A glutamate, sitting beside a patch of tyrosines, marked the site on our target, a tetratricopeptide repeat protein from Providencia. We started from an antibody Fv placed against this mostly helical surface. Every structure and binding effect here was computed, so however plausible, each remains a prediction.

The target sequence: MAQFYLAEMYFEGKGVSKNYSRAIEWYIKSANQGYADAQLELGYLYYYGDVIKQDKDKASELFKKACLNGIEDYDELCAEWR

The starting antibody: VH: QVQLQESGAEVMKPGASVKISCKATGYNITSSPMEWVKQRPGHGLEWIGEIIPKNGETYYNEKFKGKATFTADTSSNTAYMQLSSLTSEDSAVYYCARKGFGVLYWGQGTTLTVSS VL: DIELTQSPATLSVTPGDSVSLSCRASQSIIYRIHWYQQKSHESPRLLIKYASFRASGIPSRFSGSGSGTDFTLSINSVETEDFGMYFCQQSEIFGTTFGGGTKLEIK

Co-folded model of the target and the binder:
């Protein structure tokens, strides 16, 4: 949770200088702790490949983890695993 | 199921204060930020600000500092917005919205009419 | 901070037409744009999240595209229930921003 907000601060450059590499490090740490928000955001990063090398298989894996860790059922990504 | 139920429509006189409630069911309000949004015809959607119910932190759009005050009562699972010193410019529909993963999930809206 | 500019302000079309609605951010938000539909007397409804991901229950005639600063909501073959207001939205840790909206109306 705190790691996720630190990642967001680096990603947006709020309170610190914008730094995508550091943001991604903190997203990975938060995602490895099982935080669905971080898993979802990291999934989008791999899906689009704008600031990290695109890997849609990794994105799909992260989206699935986020769904299993309790993102809400309003998300079409999660419908398959309910 | 997750729902946000806002208090009913209000008709108020200039200079008064009003408190709009937003009761959450189906989830705990401490799990995500609560947003407040103003909508007037011809003015689109204006972000008023947000409250983080877990710790009580609030963030206001500069335009609404001094106008709006947010509170939350975690025991009743309800967020509140108070609007002070009402003028006709405050006549609008006011939404609460839960922010989940960057997107908004909206209450039904509260219509506020301020008339002399 | 970040401003969202939607254009055009109004689109007048006939059912069956295909349209594109624009949202431009004042600085890069990469893919972090969301689109809402608001019909008369209703709350906004989520259509598209994170630039191109349709929300649950949204018909496939709605699609989103773009990255960086320029984003598009496309409606293929507009249906009569599609008329209304469309808003783009972005959120940061300490703020949420909406575009000014595009009104989709019958010609």
């Amino acid at each position: 949770m705190a790691q996720f907000y630190l990642a967001e601060m680096y990603f947006e450059g709020k309170g610190v200088s914008k730094n995508y590499s550091r943001a991604i490090e903190w997203y990975i740490k938060s995602a490895n702790q099982g935080y669905a928000d971080a898993q979802l955001e990291l999934g989008y990063l791999y899906y689009y490949g704008d600031v990290i090398k695109q890997d849609k298989d990794k994105a799909s894996e992260l989206f699935k983890k986020a769904c299993l860790n309790g993102i809400e059922d309003y998300d079409e990504l999660c419908a398959e695993w309910r | 199921q997750v729902q946000l139920q806002e208090s009913g429509a209000e008709v108020m006189k200039p200079g008064a204060s009003v408190k709009i409630s937003c009761k959450a069911t189906g989830y705990n309000i401490t799990s995500s930020p609560m947003e407040w949004v103003k909508q007037r015809p011809g003015h689109g959607l204006e972000w008023i600000g947000e409250i983080i119910p877990k710790n009580g932190e609030t963030y206001y759009n500069e335009k609404f500092k001094g106008k709006a005050t947010f509170t939350a009562d975690t025991s009743s699972n309800t967020a509140y917005m108070q609007l002070s010193s009402l003028t006709s410019e405050d006549s609008a529909v006011y939404y609460c919205a839960r922010k989940g993963f960057g997107v908004l999930y909206w209450g039904q809206g509260t219509t506020l009419t301020v008339s002399s | 901070d970040i401003e969202l500019t939607q254009s055009p302000a109004t689109l007048s079309v006939t059912p069956g037409d295909s349209v594109s609605l624009s949202c431009r951010a004042s600085q890069s938000i990469i893919y972090r744009i969301h689109w809402y539909q608001q019909k008369s007397h209703e709350s906004p409804r989520l259509l598209i999240k994170y630039a191109s991901f349709r929300a649950s229950g949204i018909p496939s005639r709605f699609s989103g595209s773009g990255s960086g600063t320029d984003f598009t909501l496309s409606i293929n073959s507009v249906e009569t229930e599609d008329f209304g207001m469309y808003f783009c939205q972005q959120s940061e840790i300490f703020g949420t921003t909406f575009g000014g909206g595009t009104k989709l109306e019958i010609k």

Antibody residues carry H: or L: for the heavy or light chain, numbered sequentially along each, and target residues have no prefix. That glutamate was E41, and its tyrosine neighbours were Y44, Y47 and Y48. Each step was compared with the incumbent, the best design so far.

We began with H:G100F + L:S52I. The glycine only grazed Y74, while the serine hydrogen-bonded to Y48. The predicted effect was negative. The phenylalanine reached I71 and the isoleucine lay against Y48, but the serine's hydrogen bonds were gone, as was the contact of L:F53 with F63. Either substitution could have been responsible.

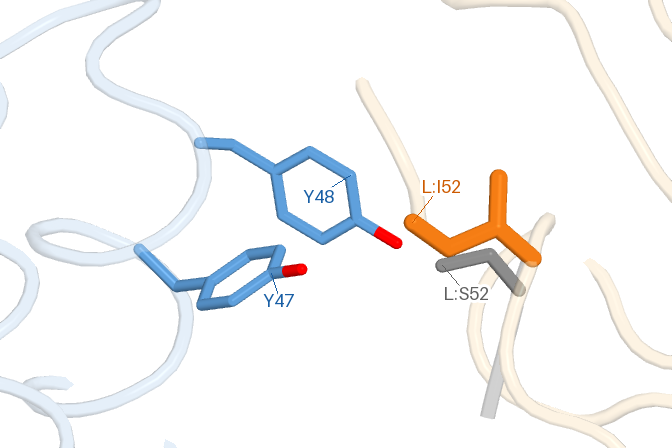
L:S52I beside Y47 and Y48, with the old side chain gray, the new one orange and target residues blue. Throughout, dashed lines are the polar contacts of just the one model drawn; the text goes by what most predictions agree on, which may be fewer bonds.

Next came L:I93L, where isoleucine rested on E8, M9 and E12. The predicted effect was neutral, so the incumbent stayed. Leucine shifted its packing from E12 to Y5 and kept the backbone hydrogen bond to E12, suggesting room for either shape.

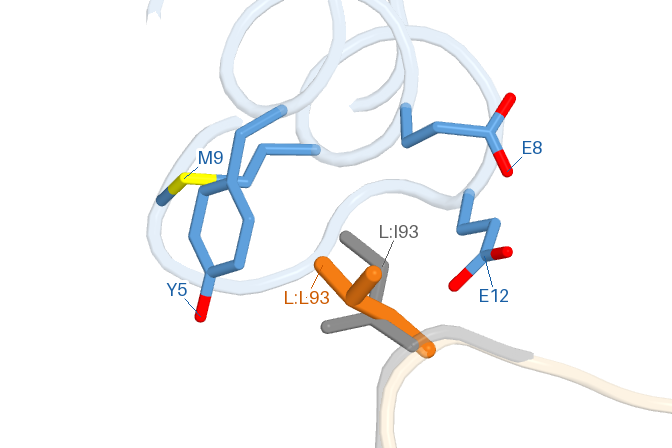
L:I93L with Y5, E8, M9 and E12.

L:R32Y replaced an arginine that formed salt bridges with E8, E12 and E41, leaned on F11 and hydrogen-bonded to Y27. Here the predicted effect was strongly negative. The antibody could no longer be placed with confidence, plausibly because a neutral ring cannot balance clustered acids.

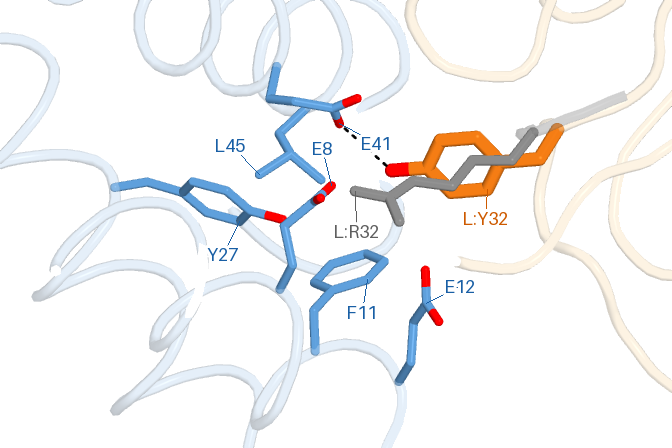
L:R32Y among E8, F11, E12, Y27, E41 and L45.

L:Y50F + L:F53M changed two rings in CDR-L2. The tyrosine contacted E41, Y44 and Y48, and the phenylalanine nestled among Y44, Y47, Y48 and F63. Together they had a large negative predicted effect. No reliable model of the complex emerged, and their separate contributions were unknown.

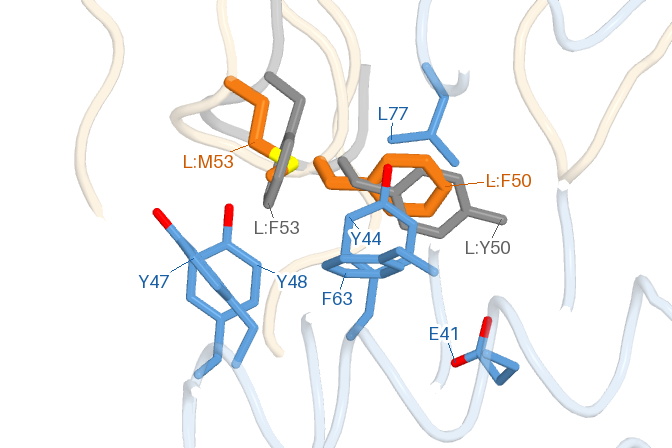
L:Y50F + L:F53M with E41, Y44, Y47, Y48, F63 and L77.

L:F53I changed only that phenylalanine in its aromatic pocket. The predicted effect was sharply negative. Isoleucine held on to Y44 alone, and salt bridges elsewhere disappeared. A short, branched side chain probably could not span the pocket as a flat ring did.

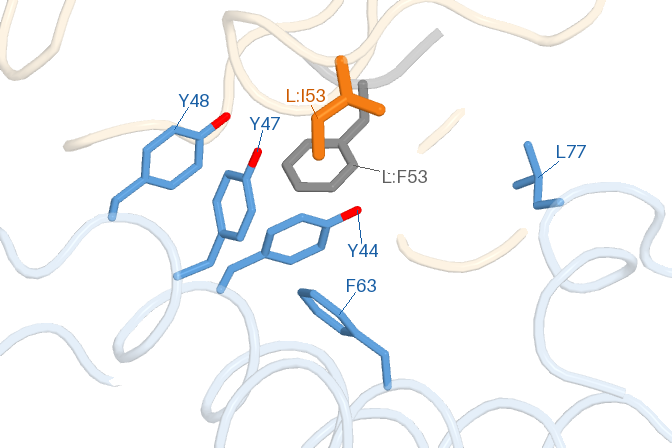
L:F53I with Y44, Y47, Y48, F63 and L77.

L:R32K returned to the arginine among the glutamates, keeping its charge. This step had a negative predicted effect. Lysine retained E8, E41 and F11 but lost E12 and Y27. Charge alone seemed insufficient, since arginine's broad guanidinium group can donate hydrogen bonds in more directions.

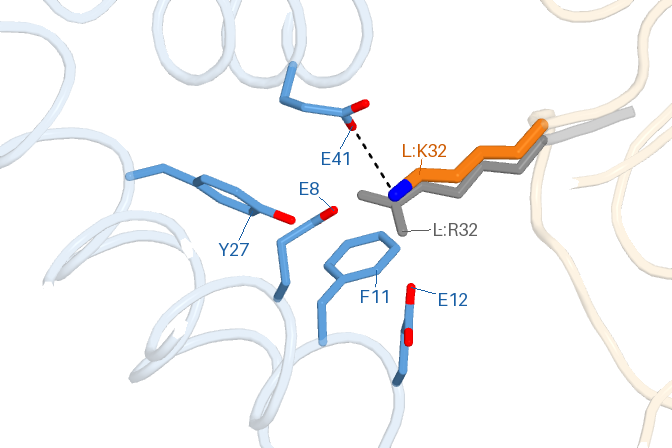
L:R32K with E8, F11, E12, Y27 and E41.

L:Y50L + L:S91M replaced the tyrosine hydrogen-bonded to E41 and a CDR-L3 serine that just brushed E12. For this pair, the predicted effect was strongly negative. Leucine kept Y44 and the backbone bond to Y48 but lost E41, to which L:Y31 now bonded. Methionine added no real contact, and L:S52 and L:F53 lost some of theirs. This step could not divide the blame.

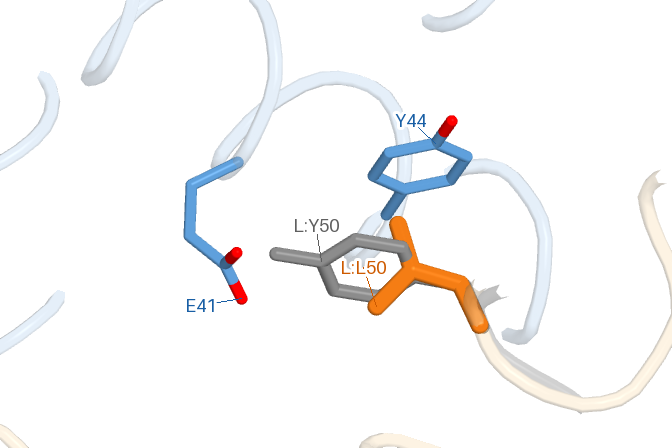
L:Y50L beside E41 and Y44.

In the framework, L:K49Y replaced a lysine paired with D75. The predicted effect was negligible. Tyrosine settled against L77 and H:Y105 met E76, so new packing may have offset the lost salt bridge. The bridge from H:R98 to E72 also vanished, as it had with L:I93L, without evident cost.

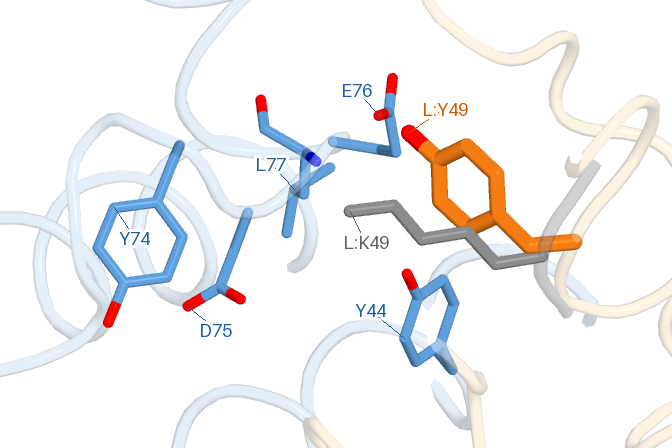
L:K49Y with Y44, Y74, D75, E76 and L77.

L:R32A cut the arginine that bridged E8, E12 and E41 down to a methyl group. A large negative effect was predicted. Alanine made no lasting contact with the target, presumably leaving the acids unpartnered and F11 uncovered.

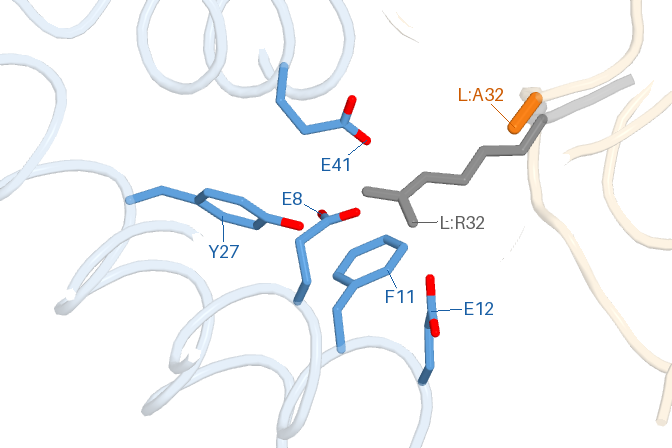
L:R32A with E8, F11, E12, Y27 and E41.

L:R32H put an imidazole in place of the same salt-bridging arginine. Its predicted effect was heavily negative. Histidine touched F11 and hydrogen-bonded to E41 but formed no salt bridge, being shorter and mostly uncharged. The series suggested that this site needed both reach and positive charge.

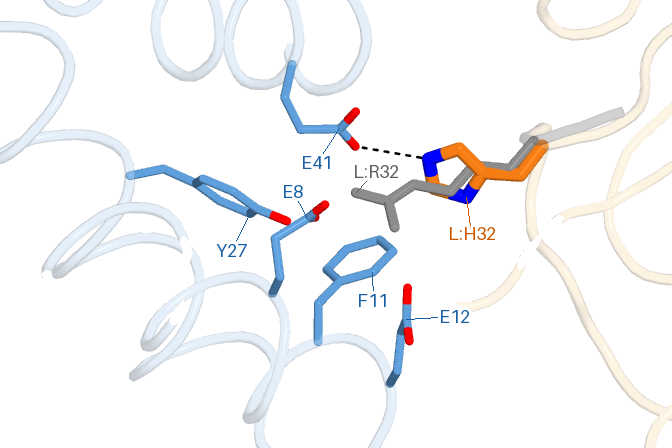
L:R32H with E8, F11, E12, Y27 and E41.

L:I30V + L:Y50N shortened an isoleucine lying on Y20 and D50, along with the tyrosine against E41 and Y44. The predicted effect was positive, and this design became the incumbent. Valine added F11 to its contacts. Asparagine kept Y44 and the backbone bond to Y48, while L:Y31 took over hydrogen bonding to E41. H:R98 switched from E72 to D73, and L:K49 let go of D75. Smaller side chains may have let the surfaces settle together, though neither substitution was tested alone.

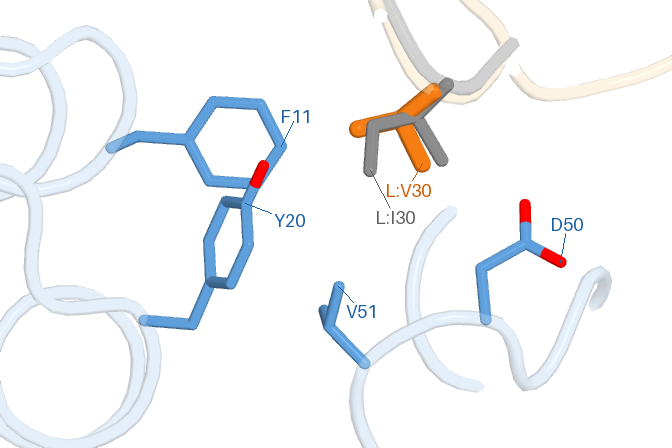
L:I30V with F11, Y20, D50 and V51.

On this new background, L:R54K changed an arginine that scarcely reached E76. The predicted effect was neutral. Lysine stayed equally peripheral, which probably explained the indifference.

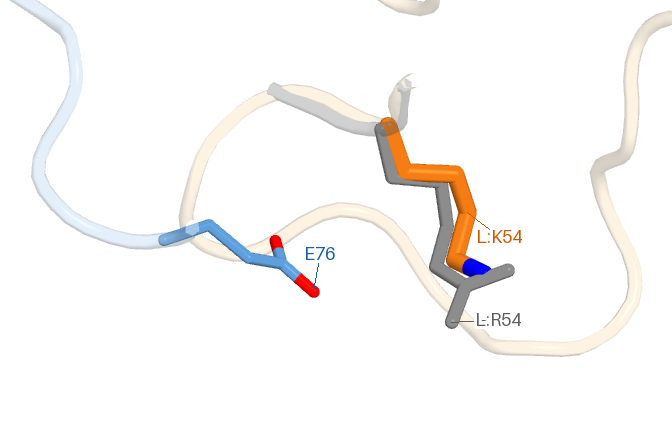
L:R54K near E76.

L:R54D reversed the charge at that same glancing contact with E76. The prediction was essentially unchanged. Aspartate hardly met the glutamate either, although L:E92 lost its packing against K14. Charge apparently mattered little this far out.

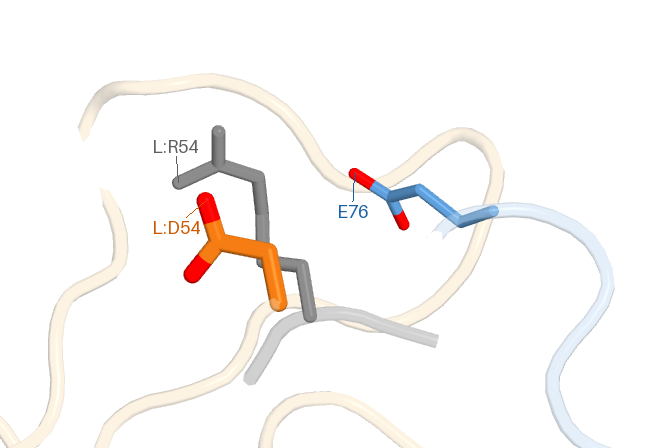
L:R54D near E76.

Next door, L:A55V enlarged an alanine that also only skimmed E76. A positive effect was predicted, and the valine was carried forward. It remained at the fringe, but L:S56 gained a hydrogen bond to the backbone of E76. The benefit may have been indirect, through the positioning of the loop.

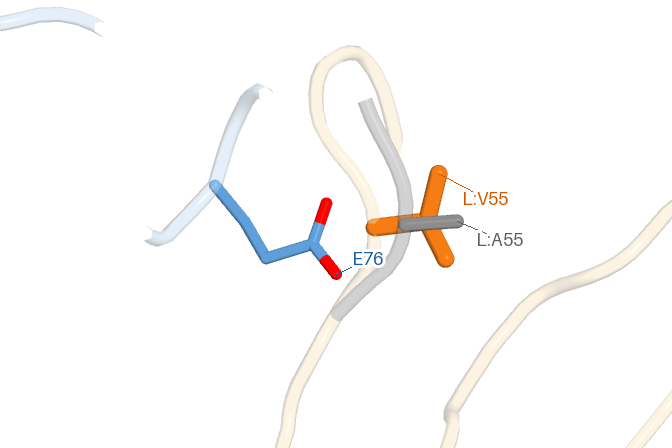
L:A55V near E76.

In CDR-H3, H:F101N replaced a ring that by then lay against D37, L40 and Y74. The predicted effect was positive, giving a new incumbent. Asparagine kept L40 and Y74 and hydrogen-bonded to D37, while L:N50 gained a hydrogen bond to Y44. An amide likely suited the carboxylate of D37 better than a nonpolar ring did.

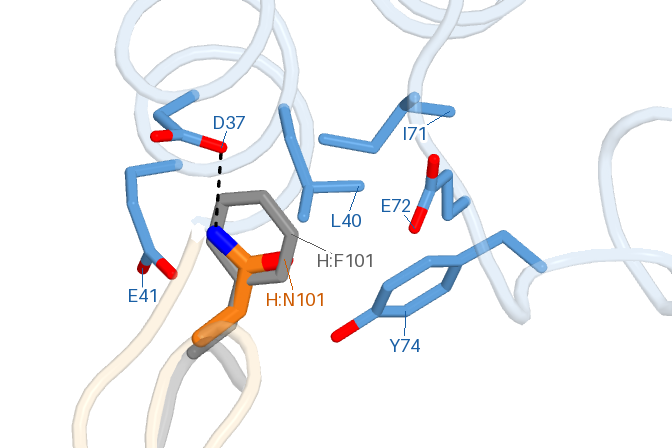
H:F101N with D37, L40, E41, I71, E72 and Y74.

L:S91M, now alone, replaced the serine at the edge of E12. The predicted effect was strongly negative, and the incumbent stood. Methionine still made little contact, but H:R98 moved back from D73 to E72, H:N101 lost Y74, and L:K49 lost a hydrogen bond to the backbone of D73. Local contacts did not explain this, though the added bulk may have disturbed the antibody's own packing. This substitution might also have accounted for the earlier result with L:Y50L.

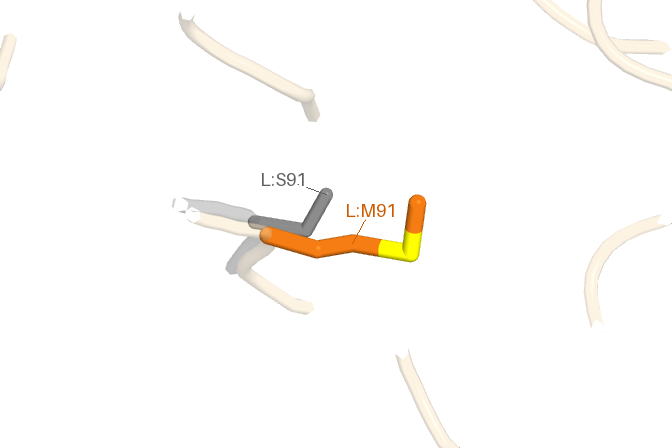
L:S91M, with no target residue close enough to be drawn.

The best design overall carried L:I30V + L:Y50N + L:A55V + H:F101N. Its interface was confidently modelled, and its predicted binding was far better than at the start.

Its sequence: VH: QVQLQESGAEVMKPGASVKISCKATGYNITSSPMEWVKQRPGHGLEWIGEIIPKNGETYYNEKFKGKATFTADTSSNTAYMQLSSLTSEDSAVYYCARKGNGVLYWGQGTTLTVSS VL: DIELTQSPATLSVTPGDSVSLSCRASQSIVYRIHWYQQKSHESPRLLIKNASFRVSGIPSRFSGSGSGTDFTLSINSVETEDFGMYFCQQSEIFGTTFGGGTKLEIK

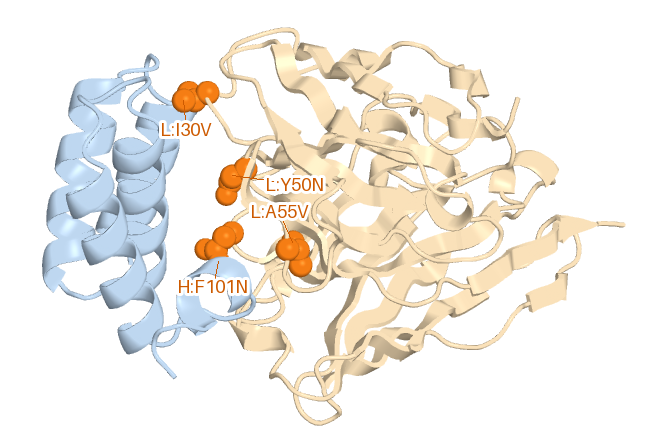
The final complex, with the target pale blue, the antibody pale orange and the substituted side chains as orange spheres.

So what did this target want? Above all, the predictions favored arginine at L:32, reaching E8, E41 and Y27, and phenylalanine at L:53, filling the pocket of Y44, Y47, Y48 and F63. Around these, the best model used L:Y31 against E41 and the tyrosines, serine at L:52 bonded to Y48, and isoleucine at L:93, where leucine did about as well. The predictions also favored a small amide at H:101 facing D37, valine at L:55, and valine at L:30 together with asparagine at L:50.

Position L:54 tolerated either charge, and L:49 accepted tyrosine in the starting design. What the predictions disfavored was replacing L:R32, even with lysine, giving up the ring at L:53, or putting methionine in place of the small serine at L:91.